Client: My target is a Toprim domain-containing protein from Candidatus Woesearchaeota. What is the site like?

Consultant: It combines a hydrophobic helix end, a strand and lysine-bearing loops. All structures and binding effects here are computed, not measured.

Client: The target is: MSKELEELEDWVSKLRDSEKLIIVEGKKDKIALEKLGIRNIRTLKNPLYKEVEEIAALCKEVVILTDLDKEGKQLYGKIKKDLAKNGVKVDNRFREFLFKNTKLRQIEGICTYLNKI

My starting antibody Fv, numbered sequentially along each chain, is: VH: QVQLVQSGAEVKKPGASVKVSCKASGYTFTDNQINWVRQATGQGLEWMGGMLDDGTPVGYAQKFQGRVTMTTNTAISTAYMELSSLRSEDTAVYYCVRGRLFDLNRRKKVPPPPWGQGTLVTVSS VL: QSVLTQPPSASGTPGQRVTISCSGSSSYIGNARVSWYQQLPGTAPKLLIYSNNRRASGVPDRFSGSKSGTSASLAIGGLQSEDEADYYCAAAQLGDDIIVVFGGGTRLTVL

This is the structural model for those sequences.
């Protein structure tokens, strides 16, 4: 088993066990993560100000797994800022791991990526 | 200032349906939630489901999926909960609650959300 | 069965401080926003505490909420006879659908 595969499977296990709310862009991202046994996944809904209020009512900390491309980074920044104004912290360790330690950039592709490494 | 008035007690047979109403006064429905909670005699509180004022579901408890329907008539500020295929264990007081049952993270103090007076539904053969 | 576990009963004498616990998985309790409800005999429940430790309007200062590790707690200081009631914790299960869970309830008796 490659070192990258071991680390990414450990990442999956830790995310699964965290029981934190995980925000993704869309249904394909959610389905991909659910195939890995990850639960507590919420697809981002519009309008964003209402979505941020809903999330803030539920919990104090979230994980944001928008895509790691330019648009996903912009969306991440906006959501993180709005959540912080509403007293919700973002655990950025899971997102940063993907950016630093993998070539994965689209969350919906995580299962295919795992099979190739 | 906001009052929630629920429909009166009902006696039903197993297999029937019941529809409980909850009328709000002193408040216009906008951007708020309606939740339904029941309590069997001598038992704890059990959340059934909730929806936004526009009829959009927030969620239903899995136990009631397929048996519960929640609707609104905003013109008369009234919410409805219908429970079908009644069983004896559905005997309970049913409450409506205007607002979230869990808190919004806001800096202002939040007034307690108003609850209806409760509707006793008795299911017996 | 509730995800949130409370002791079925608690008791105290007037003037005492009483605590009521609400337990769940450690990562869930630490992250979820917990609310507490009081239900006086024969009445609908009333919100006491929201967002773990914030009092709703009109709730006396002797009611406080906190979290510690694996549990949330409601504390009632300066216990009074009118505090005799059932107390419930509540939180939301996280996801696309919001699922509200109540604890099993704690009956507080004032001796």
């Amino acid at each position: 088993m490659s070192k990258e595969l071991e680390e990414l499977e450990d990442w999956v296990s830790k995310l699964r066990d965290s029981e934190k709310l995980i925000i993704v862009e869309g249904k394909k991202d959610k389905i991909a993560l659910e195939k890995l046994g990850i639960r507590n996944i919420r697809t981002l809904k519009n309008p964003l100000y209402k979505e941020v209020e809903e999330i803030a009512a539920l919990c104090k900390e979230v994980v944001i797994l928008t895509d790691l491309d330019k648009e996903g980074k912009q969306l991440y920044g906006k959501i993180k800022k709005d959540l912080a104004k509403n007293g919700v912290k973002v655990d950025n360790r899971f997102r940063e791991f993907l950016f630093k330690n993998t070539k994965l950039r689209q969350i919906e592709g995580i299962c295919t990526y795992l099979n190739k490494i | 200032q906001v009052q929630l008035v629920q429909s009166g007690a009902e006696v039903k047979k197993p297999g029937a349906s019941v529809k409980v109403s909850c009328k709000a006064s002193g408040y216009t429905f906008t951007d708020n939630q309606i939740n339904w909670v029941r309590q069997a005699t001598g038992q704890g509180l059990e959340w059934m489901g909730g929806m936004l004022d526009d009829g959009t579901p927030v969620g239903y408890a899995q136990k009631f999926q397929g048996r519960v329907t929640m609707t609104t008539n905003t013109a008369i500020s009234t919410a409805y909960m219908e429970l079908s295929s009644l069983r004896s264990e559905d005997t309970a007081v049913y409450y409506c609650v205007r607002g979230r049952l869990f808190d919004l993270n806001r800096r202002k103090k939040v007034p307690p959300p108003p609850w209806g007076q409760g509707t006793l539904v008795t299911v017996s053969s | 069965q509730s995800v949130l576990t409370q002791p079925p009963s608690a008791s105290g004498t007037p003037g005492q401080r009483v605590t009521i616990s609400c337990s769940g998985s450690s990562s869930y309790i630490g992250n979820a926003r917990v609310s507490w409800y009081q239900q006086l005999p024969g009445t609908a429940p009333k919100l006491l505490i929201y967002s773990n430790n914030r009092r709703a309007s009109g709730v006396p200062d002797r009611f406080s909420g906190s979290k510690s590790g694996t549990s949330a707690s409601l504390a009632i200081g300066g216990l009074q006879s009118e505090d005799e009631a059932d107390y419930y914790c509540a939180a939301a299960q996280l996801g696309d659908d919001i699922i509200v869970v109540f604890g099993g309830g704690t009956r507080l008796t004032v001796l």

What does light A92P do?

Consultant: Computed binding goes up sharply, making this the template, the design later steps build on. In CDR-L3, alanine only grazes target L58; proline packs against it and may also stiffen the loop.

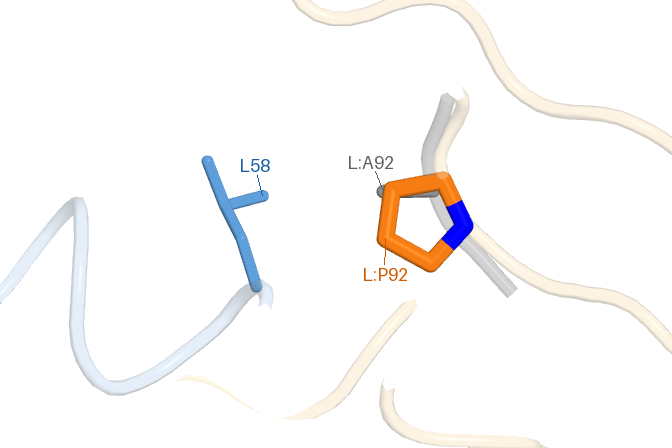
Light A92P beside target L58, with the old side chain gray, the new orange and target residues blue. Throughout, dashed lines are the polar contacts of just the one model drawn; only those that persist from model to model count as bonds in the text.

Client: And heavy R100N + light G95M?

Consultant: Computed binding goes far down. Heavy R100 in CDR-H3 forms a salt bridge with target E54, and light G95 in CDR-L3 hydrogen-bonds through its backbone to target R42. The variant cannot be placed reliably, and neither swap can be singled out.

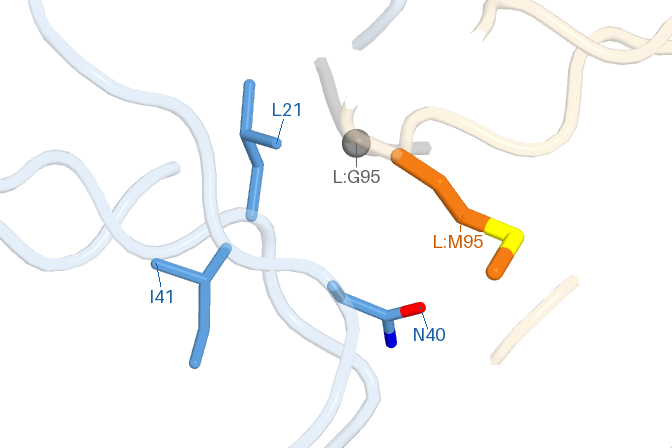
Light G95M on the template's pose, near target L21, N40 and I41.

Client: What about light N31Q?

Consultant: Computed binding holds level, so the template stays. In CDR-L1, asparagine hydrogen-bonds to the backbone of target K60 and E61. The longer glutamine rests against target E19 and K20 instead, apparently an even trade.

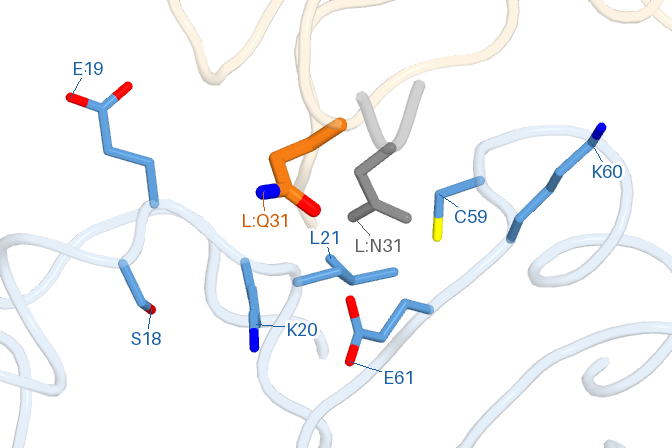
Light N31Q with target E19, K20, K60 and E61.

Client: Light A32D + light P92A?

Consultant: Computed binding barely moves, and neither is kept. The pose changes, however: light 92 leaves target L58, and light 32, formerly brushing target L58 and C59, meets target M1, near the like-charged E9. This says little about either swap in the original pose.

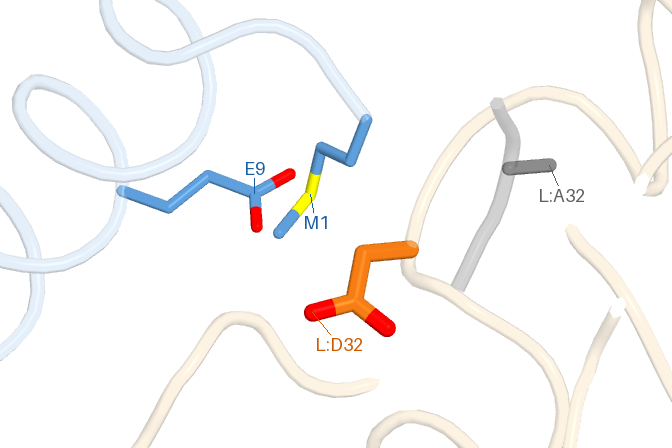
Light A32D near target M1 and E9, with the old binder laid onto the variant's pose.

Client: How does heavy Q33R + light R33F fare?

Consultant: Computed binding goes up greatly, and both join the template. Heavy 33 in CDR-H1, previously without a steady partner, gains a salt bridge to target E54. Light F33 gives up arginine's side-chain hydrogen bonds but keeps the backbone bond to target L58 and covers target A57 through K60. Either swap could be responsible.

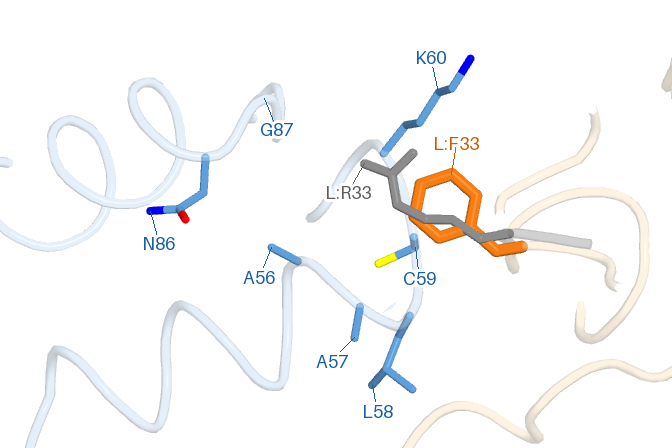
Light R33F with target A56 through K60, N86 and G87.

Client: What comes of heavy F102I?

Consultant: Computed binding goes up, and the swap is kept. Phenylalanine in CDR-H3 packs against target A57 and L58, which isoleucine hardly reaches. The smaller residue may let the antibody settle differently: light D96 gains a backbone bond to target I41, though light L94 leaves target L58.

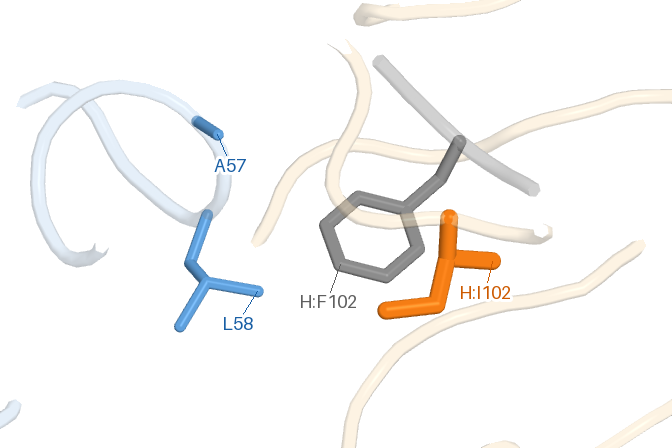
Heavy F102I beside target A57 and L58.

Client: And light A32V?

Consultant: Computed binding is about the same, so alanine stays. Both side chains merely skim target L58, so the added bulk seems to find little to cover.

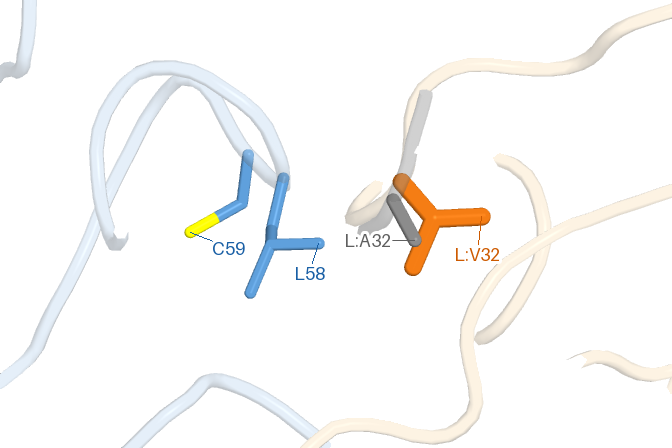
Light A32V beside target L58 and C59.

Client: Light N31G + light D96R?

Consultant: This step sends computed binding steeply down, leaving no dependable pose. In the template, light N31 now bonds to the backbone of target S18 and E19, while light D96 pairs with target K30 and K45. Arginine probably repels those lysines, though glycine may also cost something.

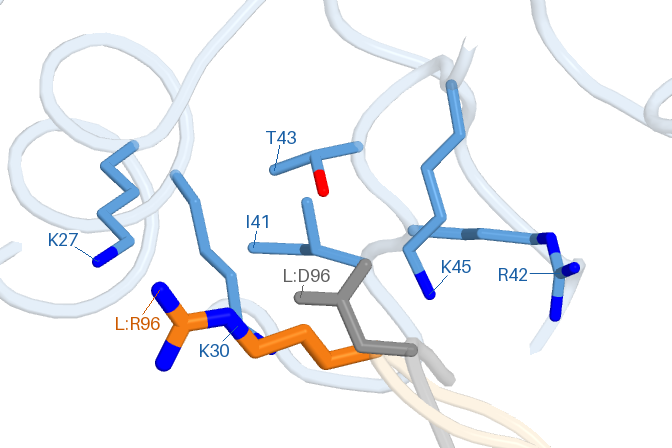
Light D96R with target K27, K30, R42 and K45.

Client: What happens with light G95W?

Consultant: Computed binding goes down a long way. Tryptophan lies against target R39 and N40, but glycine's backbone bond to target R42 disappears. The loop may need glycine's small size or flexibility to approach the strand.

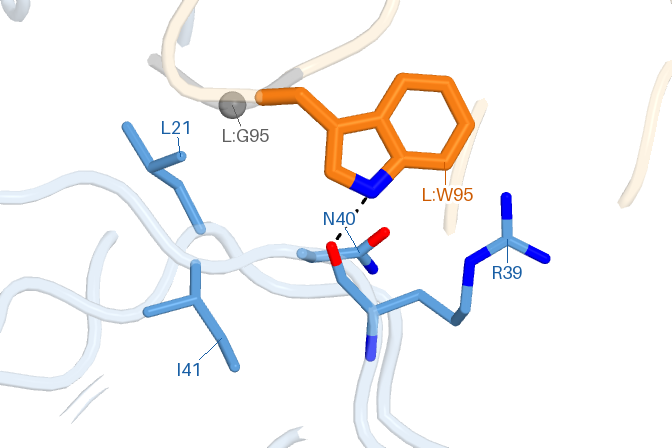
Light G95W with target L21, R39, N40 and I41.

Client: Heavy I102V + light L94N?

Consultant: Down goes computed binding, by a wide margin, with no trustworthy placement. Heavy I102 makes only glancing contact, whereas light L94 packs against target L21 and N40. Making that leucine polar is the likelier cause, but it is not isolated.

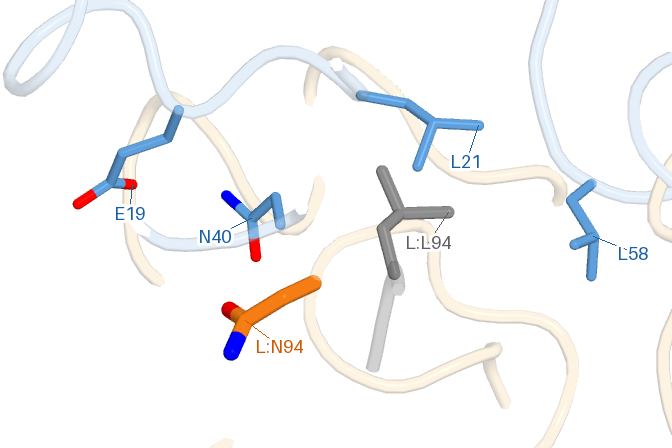
Light L94N on the template's pose, near target L21, N40 and L58.

Client: How about light G95E?

Consultant: Computed binding goes down heavily, and the pose becomes uncertain. An acid might seem suited to target R42, but the template binds that arginine through glycine's backbone, and a side chain may not fit.

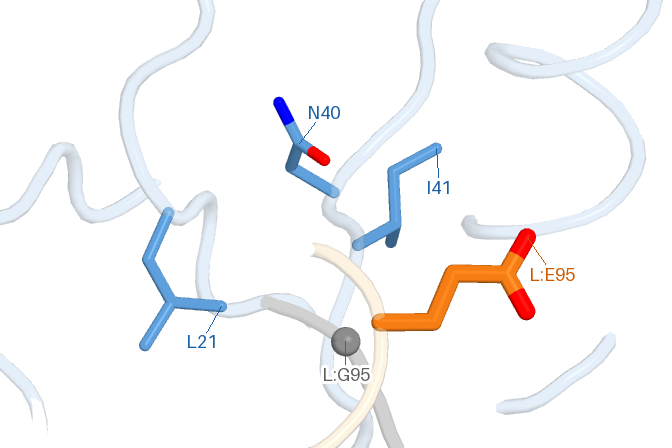
Light G95E on the template's pose, near target L21, N40 and I41.

Client: And light D96V?

Consultant: It takes computed binding far down. Aspartate bridges target K30 and K45 and hydrogen-bonds to target I41 and T43. Uncharged valine holds no lasting contact, and light G95 loses target R42 too, suggesting the acid anchors this loop.

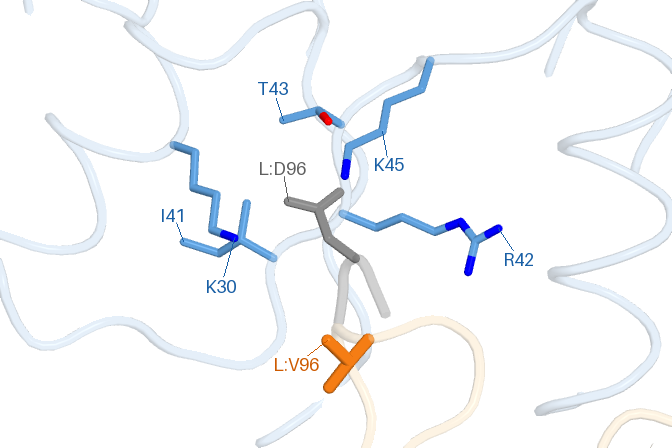
Light D96V with target K30, I41, R42, T43 and K45.

Client: Light F33R + light D96E?

Consultant: Computed binding is essentially unchanged, and the template stands. Glutamate preserves both salt bridges, so charge may matter more than length. Arginine covers target A57 through K60 as phenylalanine does and adds bonds to the target backbone, while heavy R106 loses its own to target A56, N86 and G87.

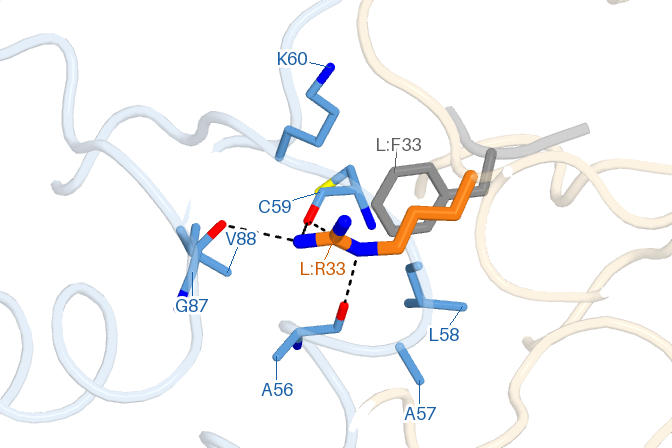
Light F33R with target A56 through K60 and G87.

Client: What of light N31F + light F33L?

Consultant: Computed binding goes down markedly. Light F31 still touches target K20 but cannot make asparagine's hydrogen bonds to target S18 and E19. Light L33 keeps the backbone bond to target L58 but loses target A57. Either loss could matter.

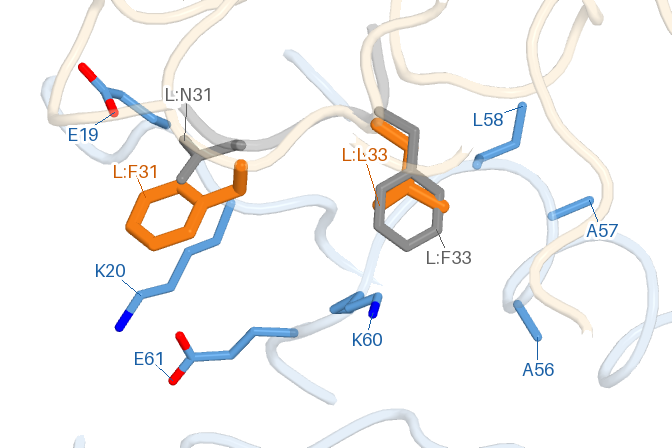
Light N31F + light F33L with target E19, K20, A57, L58 and K60.

Client: And light F33Y?

Consultant: Computed binding stays steady, so phenylalanine remains. Tyrosine's ring makes the same contacts, with no evident gain from its hydroxyl. Heavy R106 again loses its bonds to the target backbone, which suggests they are dispensable.

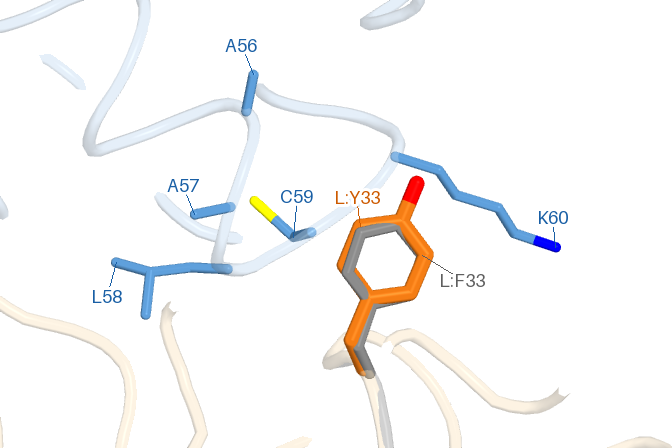
Light F33Y with target A56 through K60.

Client: Which design is best overall?

Consultant: The one carrying light A92P + heavy Q33R + light R33F + heavy F102I, with computed binding far above the start and a confidently modelled interface.

Its sequence is: VH: QVQLVQSGAEVKKPGASVKVSCKASGYTFTDNRINWVRQATGQGLEWMGGMLDDGTPVGYAQKFQGRVTMTTNTAISTAYMELSSLRSEDTAVYYCVRGRLIDLNRRKKVPPPPWGQGTLVTVSS VL: QSVLTQPPSASGTPGQRVTISCSGSSSYIGNAFVSWYQQLPGTAPKLLIYSNNRRASGVPDRFSGSKSGTSASLAIGGLQSEDEADYYCAAPQLGDDIIVVFGGGTRLTVL

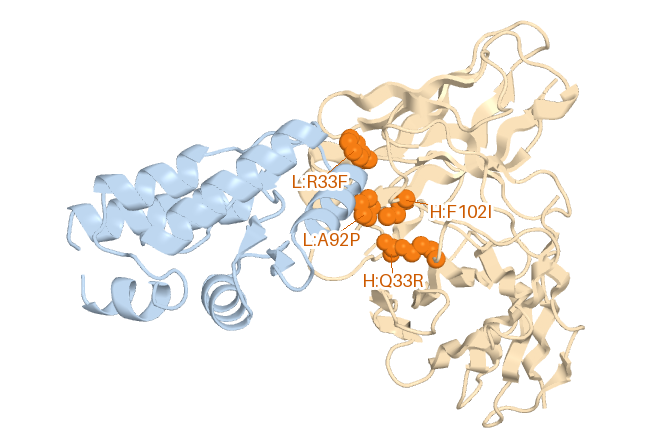
The final complex, target pale blue and binder pale orange, with side chains that differ from the start as orange spheres.

Client: So what does this target want?

Consultant: The predictions favor an interface carried mainly by the light chain. In CDR-L3, that means proline at light 92 against target L58, leucine at light 94 against target L21, glycine at light 95 beside the strand, and an acid at light 96 for target K30 and K45.

In CDR-L1, they favor an amide at light 31 near target E19, and phenylalanine or tyrosine at light 33 over the helix end, although arginine serves alongside light E96. Isoleucine is preferred to phenylalanine at heavy 102. Arginine at heavy 33 may help, but it is never tested alone, and its salt bridge is not among the final design's main contacts.

Above all, the predictions argue against bulky or charged side chains at light 95 and against losing the negative charge at light 96.